The target is an anti-sigma factor antagonist from Nocardioides.

Target sequence: MYAENDLLDIAVTDHGDQTLVTLRGELDLATQGTFRTQVIDLLVSGSNRLVIDLSELDFLDSTGLGALIGIRRRAHALQGSMTLVCPTHAVMELFSIAGLEKVFDIRPSLDVALDSGVPQA

Starting nanobody, numbered sequentially along the chain: QVQLQESGGGLVQAGGSLRLSCAASGSNLSNFVRGWYRQAPGKLRELVAAINPDGVTIYADSVKGRFTISRDNAKNTVYLQMNSLKAEDTAVYYCNAFQVLGGEVYPYWGQGTQVTVSS

Predicted structure:
């Protein structure tokens, strides 16, 4: 079975002092290790204002929730932040049923989550 | 320590019904979110239904109105009533339980039970 990393695509884009992390596919037991490793590397290298775009995340389970909570905790410990953007209806329902809707900083769109009035220049 | 055991899967004709059960042992799971996931061959695993300790439920759009999740905390068991079954419901069904505690998630999974809907 060689389905490694085919199930999750992670794209990283700089946006001023924020780092946009776009997820496509699934965040679960099979993919959460890759997700944690890549995002922890960003945090360790100083990219500690994370914006995670969930709009194309097709699947999230309890293991994936654990990964998000862990990254949030790590970002906060480094005096940074984690903002989640555009979760699908299914993902929002999972956040709500897990009691995490008020724990995560969730925004409805990228233009609300990114500092639109703070250009790179 | 915590073990989840699914039962109630099998072969059923389209339009028929099945009831899945997921009994937990090793700890009382009344404060856990309980749920069902499914995976058909060649497809992504998907959430089917979940129920939290307060009795709030969620369902995938594809099963709304046909499937009902319920829990019996005295039996440490969650159920999935599946009505009006379609060929597209054919999958291995997995039960899941998790708790968010102290900024951590503690998930448990069953081994799965096959549901096959013949047309």
């Amino acid at each position: 079975m060689y389905a490694e990393n085919d199930l999750l695509d992670i794209a990283v884009t700089d946006h001023g002092d924020q780092t946009l992390v776009t997820l496509r596919g699934e965040l679960d037991l099979a993919t959460q290790g890759t997700f944690r490793t890549q995002v922890i590397d960003l945090l360790v290298s100083g990219s500690n204002r994370l914006v995670i775009d969930l709009s194309e995340l097709d699947f999230l389970d309890s293991t994936g929730l654990g990964a998000l909570i862990g990254i949030r905790r790590r970002a906060h410990a480094l005096q940074g932040s984690m903002t989640l953007v555009c979760p699908t209806h299914a993902v929002m329902e999972l956040f709500s049923i897990a009691g995490l809707e008020k724990v995560f900083d969730i925004r409805p769109s990228l233009d609300v989550a990114l500092d639109s009035g703070v250009p790179q220049a | 320590q915590v073990q989840l055991q699914e039962s109630g899967g099998g072969l059923v004709q389209a339009g028929g019904s099945l009831r899945l059960s997921c009994a937990a042992s090793g700890s009382n799971l009344s404060n856990f979110v309980r749920g069902w996931y499914r995976q058909a061959p060649g497809k992504l695993r998907e959430l089917v239904a979940a129920i939290n300790p307060d009795g709030v439920t969620i369902y995938a759009d594809s099963v709304k109105g046909r499937f009902t999740i319920s829990r019996d905390n005295a039996k440490n068991t969650v159920y999935l009533q599946m009505n009006s079954l379609k060929a597209e419901d054919t999958a291995v069904y997995y039960c899941n339980a998790f708790q968010v505690l102290g900024g951590e998630v503690y998930p448990y999974w069953g081994q799965g039970t096959q549901v096959t809907v013949s047309s």

All structures and binding effects here are model predictions, not experimental findings.

The first step applies I58M, Y59W and F98L to the starting design, our initial template. Once they are introduced, the binder is predicted to bind far more weakly. In the template, Phe98 of CDR3 rests against the target's Ser62, Leu94 and Ala98. In CDR2, Ile58 meets target Glu93 and Ile97, while Tyr59 grazes Glu93. The variant cannot be placed reliably, so its contacts are unknown. Leucine may fill the aromatic ring's space poorly, but any of the replacements could contribute.

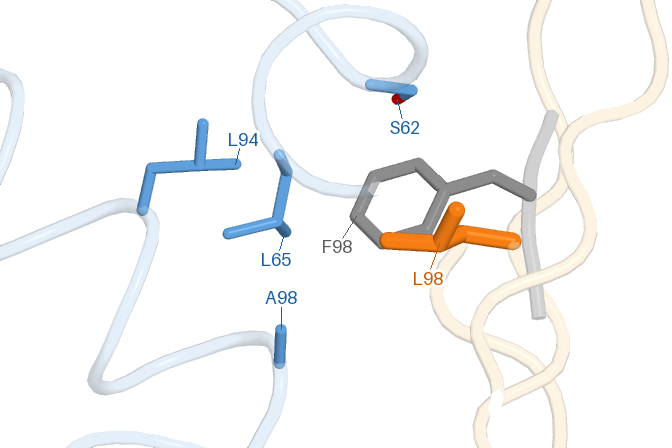
F98L beside target Ser62, Leu65, Leu94 and Ala98, with the old side chain gray, the new one orange and target residues blue. Here and below, any dashes link polar atoms that lie close in one sampled model; the discussion ignores those that don't recur across predictions.

The next step combines A50E, V56A and F98L. Our calculations indicate that they strongly disfavor complex formation, and the template stands. Again no dependable binding geometry emerges. The repeated loss of Phe98 is suggestive, but the binder's Ala50 and Val56 both lie at the edge of target Ile97, and a charged glutamate near that hydrocarbon side chain could carry its own cost.

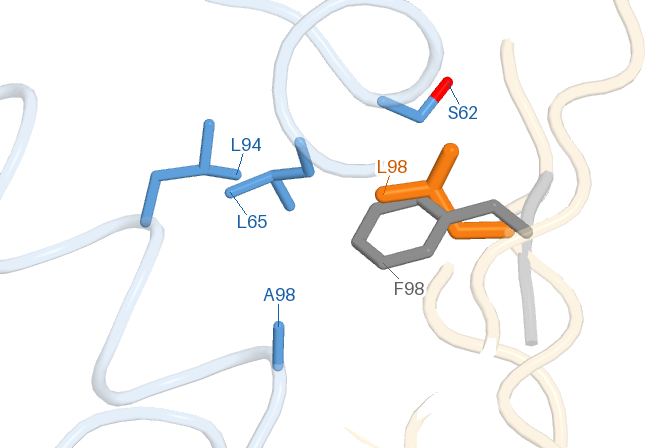
F98L, with the variant laid onto the earlier design's pose, near target Ser62, Leu65, Leu94 and Ala98.

V56T, alone in CDR2, is flagged as a possible no-op for predicted affinity and is not kept. Threonine resembles valine in shape, with a hydroxyl in place of one methyl, and sits more closely against target Ile97. Elsewhere, binder Asn96 gains a hydrogen bond to target Ser62 and binder Val105 reaches Ile69, while framework Arg45 loses its salt bridge to target Asp28. These shifts may offset one another.

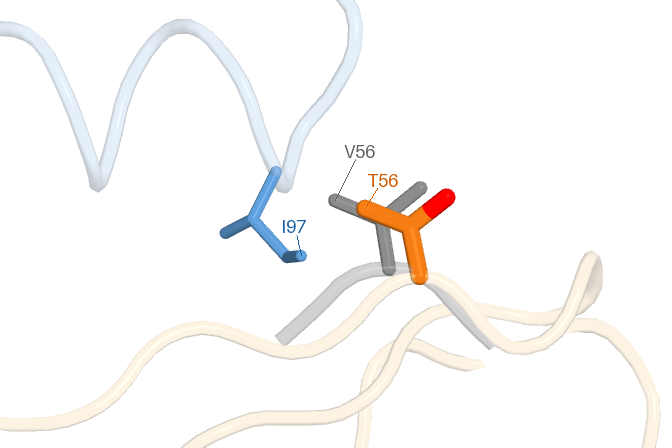
V56T next to target Ile97.

For N52S, Y59D and E104N together, the expected effect on affinity is detrimental, so the template is unchanged. In CDR2, Ser52 preserves the contact with target Ile97, and position 59 stays marginal to target Glu93. The clearer change is in CDR3, where Glu104 forms a salt bridge with target Arg73 and neutral Asn104 hardly reaches it. Losing that charge pair is a plausible cause, though the step does not isolate it.

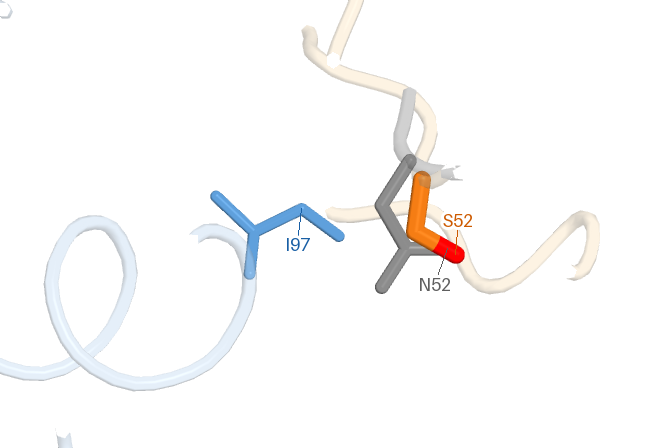
N52S next to target Ile97.

Once P107N is introduced in CDR3, the nanobody becomes a tighter binder in the model. Proline only brushes the target's Ser62 and Thr63, whereas asparagine hydrogen-bonds to both and nestles against Ser62. Its amide offers these hydroxyl-bearing helix residues a polar partner that the proline ring cannot, which probably explains the gain. Binder Val100 also picks up target Ile69, although the salt bridge from binder Arg45 to Asp28 is lost. This variant becomes the template.

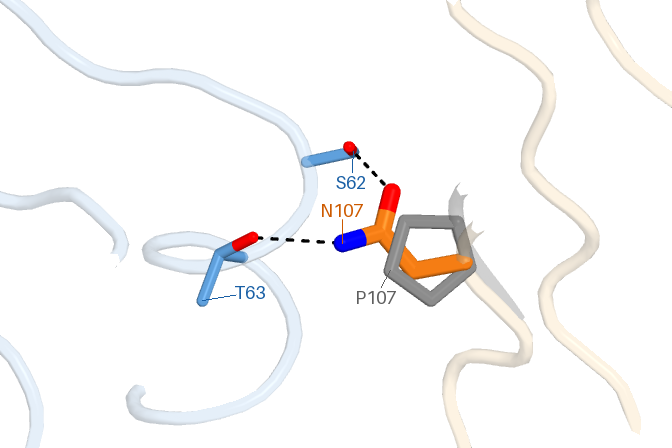
P107N with target Ser62 and Thr63.

The following step brings in D54G, V100I and N107D. Our calculations indicate that the set favors complex formation, and all three are carried forward. Asp107 retains the hydrogen bonds to target Ser62 and Thr63 and adds one to the Thr63 backbone. A carboxylate is well suited to accepting bonds from backbone NH groups near the start of a helix. Ile100 in CDR3 covers target Ile69 and Leu100, as valine does, and position 54 in CDR2 has no lasting contact either way. Aspartate offers the most visible explanation, but the credit may be shared.

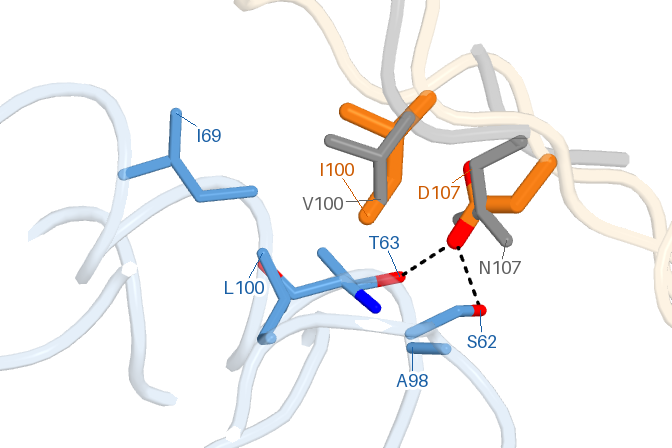
N107D and V100I with target Ser62, Thr63, Ile69, Ala98 and Leu100.

Y59E, F98L and G103T are flagged for a large loss of predicted affinity and are discarded. The template's Tyr59 and Gly103 only skim target Glu93 and Ile69, respectively, while its Phe98 is lodged among Ser62, Leu65, Leu94 and Ala98. As with both earlier sets containing F98L, the model finds no trustworthy pose. The pattern suggests that the ring matters, although leucine is never tested alone.

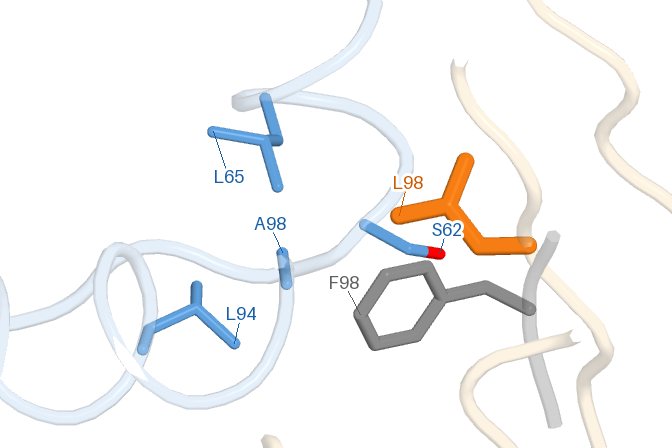
F98L among target Ser62, Leu65, Leu94 and Ala98.

With V33T, V56S and Q99I, the computed effect on affinity is beneficial, and this variant takes over as the template. Thr33 in CDR1 leans on target Ile97 just as valine does, while the smaller Ser56 largely withdraws from that residue. Position 99 in CDR3 makes no sustained contact as either glutamine or isoleucine. The contacts do not explain the gain; an influence on loop shape is one possibility.

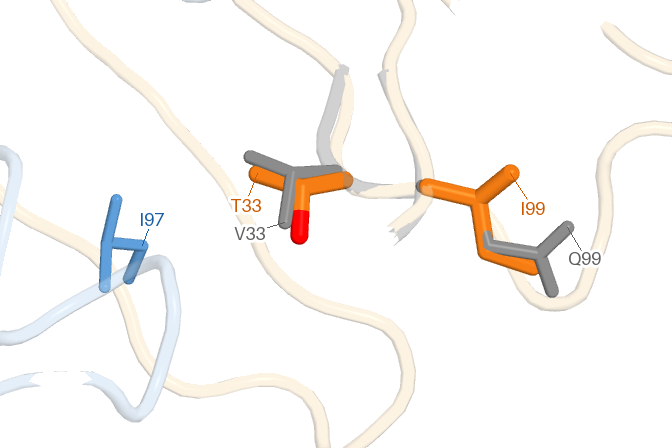
V33T and Q99I, shown with target Ile97.

Once I58V, F98Y and E104D are introduced, predicted binding becomes much weaker, and none is retained. Val58 still meets target Glu93 and Ile97, and Asp104 still pairs with target Arg73. Tyr98, however, loses phenylalanine's contact with target Leu94. The binder's Thr33, Arg45 and Val105 also let go of Ile97, Asp61 and Leu65, respectively. One reading is that the added hydroxyl fits badly in a mostly nonpolar site and displaces its neighbors, though the two shortened side chains may contribute.

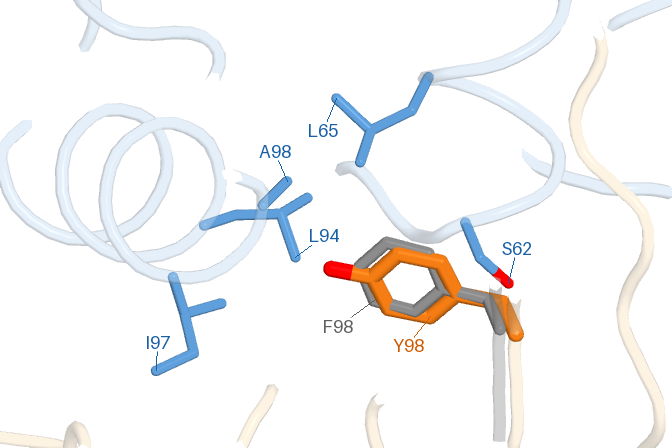
F98Y with target Ser62, Leu65, Leu94, Ile97 and Ala98.

For A50G in CDR2, our calculations indicate a roughly neutral effect on complex formation, and alanine stays. Removing the methyl group gives up most of the contact with target Ile97, while binder Leu47 gains one with target Leu94. The new hydrophobic contact may compensate for the old.

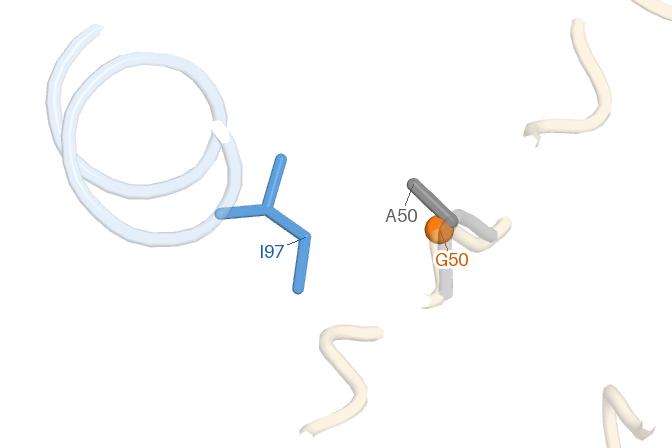
A50G next to target Ile97.

The step combining T33V, G54D and I99N is flagged for a steep drop in modelled affinity, leaving the template as it is. Of the three template residues, only Thr33 steadily touches the target, at Ile97, and the variant has no reliable placement. Val33 and Asp54 both occur in the starting design, which does form a modelled interface, so suspicion falls on Asn99. It may alter how CDR3 holds its contacting residues, but the contacts cannot confirm this.

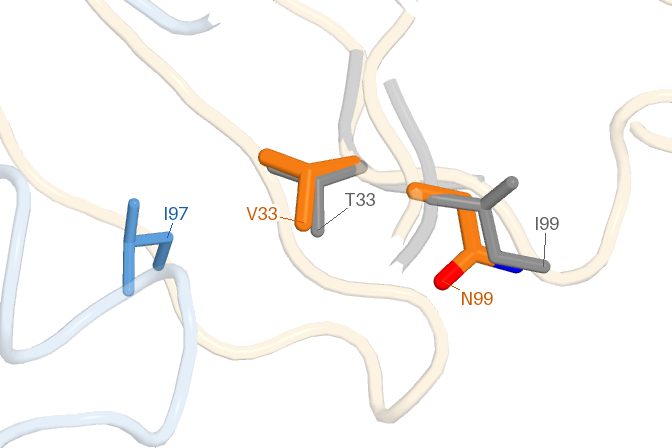
T33V and I99N, with the variant laid onto the earlier design's pose, shown with target Ile97.

For S56V, I100V and V105F, the expected effect on affinity is strongly detrimental, and the set is dropped. Positions 56 and 100 return to earlier residues and keep their present contacts. In CDR3, Val105 lies against target Ser62, Leu65 and Gly66, and phenylalanine trades Leu65 for Ile69. The binder's Thr33 and Ala50 lose target Ile97, and its Arg45 loses Asp61, although its Asn52 gains a hydrogen bond to the Ile97 backbone. The ring may be too bulky to sit against this helix without shifting the binder, and giving up Ile100 may add to the cost.

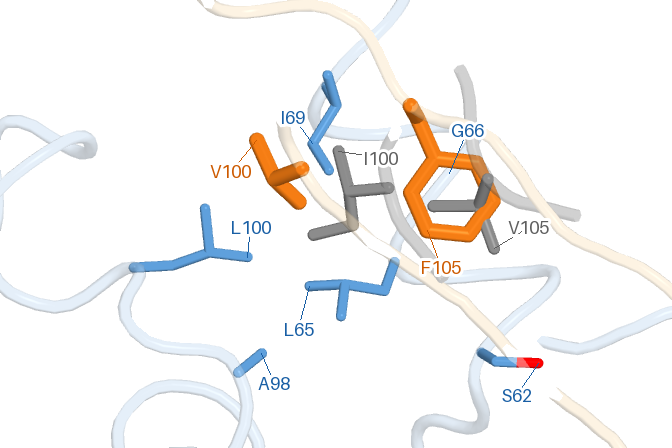
V105F and I100V with target Ser62, Leu65, Gly66, Ile69, Ala98 and Leu100.

Once T33K, A50L and G103S are introduced, the nanobody is predicted to be a far weaker binder, so the template holds. Its Thr33 and Ala50 both press on target Ile97, while its Gly103 lightly touches Ile69 and Arg73. The variant yields no convincing complex to inspect. A long, charged lysine and a larger leucine could overcrowd the space around Ile97, and serine could restrict a loop that relies on glycine's flexibility.

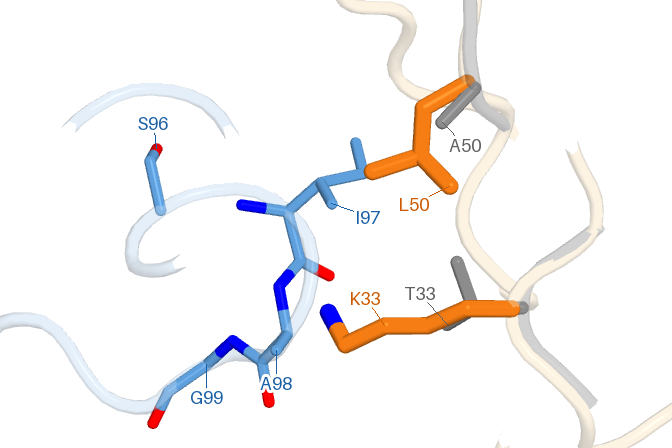
T33K and A50L, with the variant laid onto the earlier design's pose, near target Ser96, Ile97, Ala98 and Gly99.

Next come I58Y, N96T and G103W. Our calculations indicate that they heavily disfavor complex formation, and they are not adopted. Tyr58 keeps target Glu93 but loses Ile97, and Thr96 in CDR3 lacks asparagine's hydrogen bond to target Ser62. Trp103 settles against target Arg73, yet binder Glu104 loses its salt bridge to that arginine, and binder Val105 parts from Leu65. The new tryptophan contact seems a poor exchange for these losses.

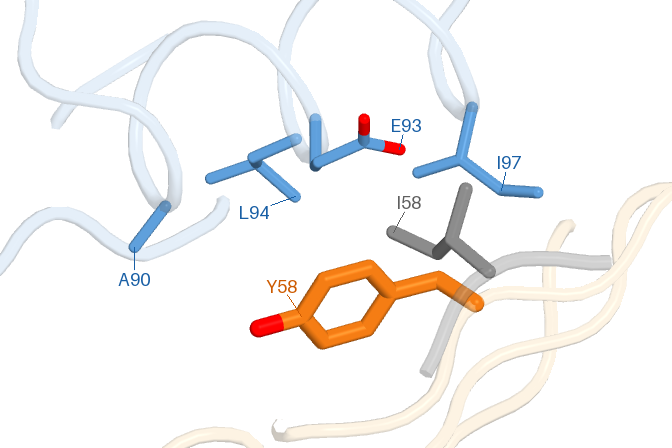
I58Y with target Ala90, Glu93, Leu94 and Ile97.

V105I is flagged as probably making no difference to predicted affinity, so valine remains. Isoleucine touches the same target residues, Ser62, Leu65 and Gly66. It keeps valine's branching near the backbone, and its extra carbon appears to be tolerated without finding a new partner.

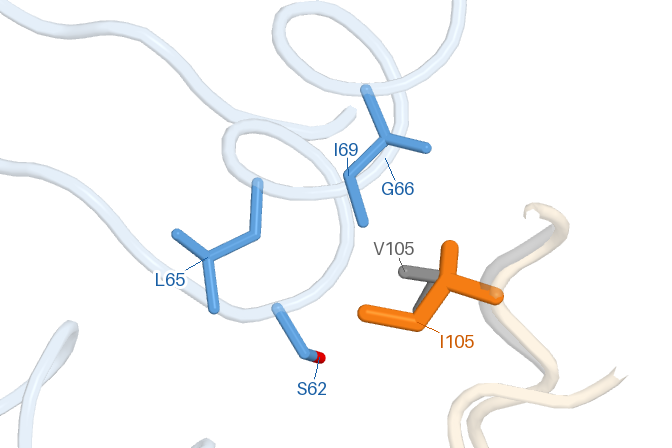
V105I with target Ser62, Leu65, Gly66 and Ile69.

For V105L, essentially no effect on affinity is expected, and the template again keeps valine. Leucine maintains the contacts with target Ser62, Leu65 and Gly66 and extends to Ile69. Unlike phenylalanine, it does so without surrendering Leu65, but the added contact brings no evident benefit.

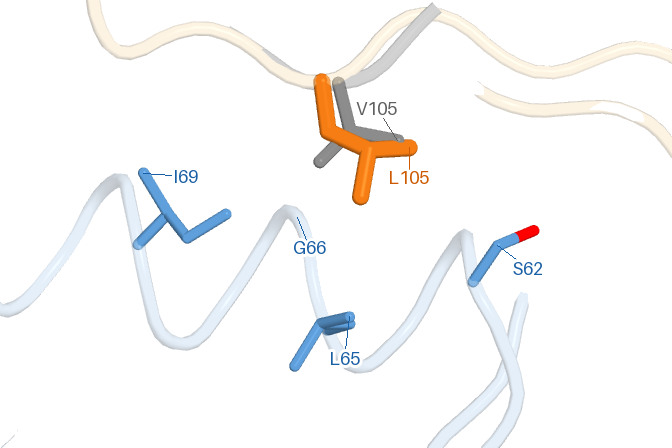
V105L with target Ser62, Leu65, Gly66 and Ile69.

The best design overall is the template carrying V33T, D54G, V56S, Q99I, V100I and P107D relative to the start. It is predicted to bind far better than the starting nanobody, and its interface is modelled with confidence.

Final sequence: QVQLQESGGGLVQAGGSLRLSCAASGSNLSNFTRGWYRQAPGKLRELVAAINPGGSTIYADSVKGRFTISRDNAKNTVYLQMNSLKAEDTAVYYCNAFIILGGEVYDYWGQGTQVTVSS

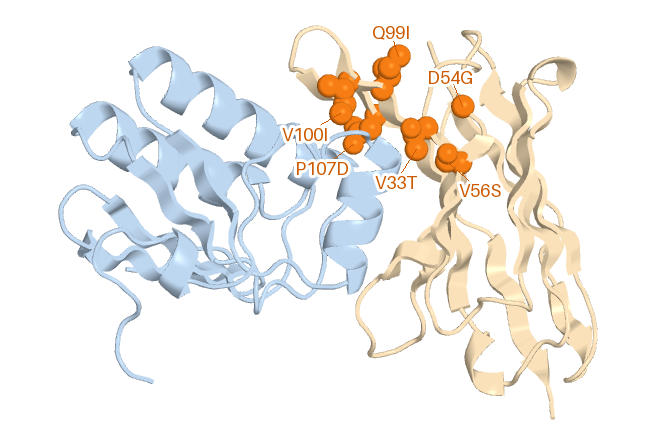
The whole final complex, with the target pale blue, the binder pale orange and side chains that differ from the start as orange spheres.

Against this target, the predictions favor a hydrophobic CDR3 core with polar partners around it. Binder Phe98 sits among target Ser62, Leu65, Leu94 and Ala98, and binder Ile100 covers Ile69 and Leu100. At position 105, valine, isoleucine and leucine all suit the helix surface around target Gly66. The clearest gain comes from a hydrogen-bonding side chain at 107, asparagine or, in the best design, aspartate, facing target Ser62 and Thr63. The favored designs also keep Asn96 for target Ser62 and an acidic residue at 104 for target Arg73.

Beyond CDR3, modest side chains at binder positions 33, 50 and 52 join Ile58 around target Ile97. Framework Tyr37, Leu44, Arg45 and Trp109 meet the target loops bearing Glu26, Asp28, Asp58, Phe59 and Asp61, though no step varies them.

The predictions discourage replacing Phe98, bringing bulk or charge close to target Ile97, placing an aromatic ring at binder position 103 or 105, removing the charge at 104, and putting asparagine at 99. These cautions are inferences, since each rests on steps with several replacements.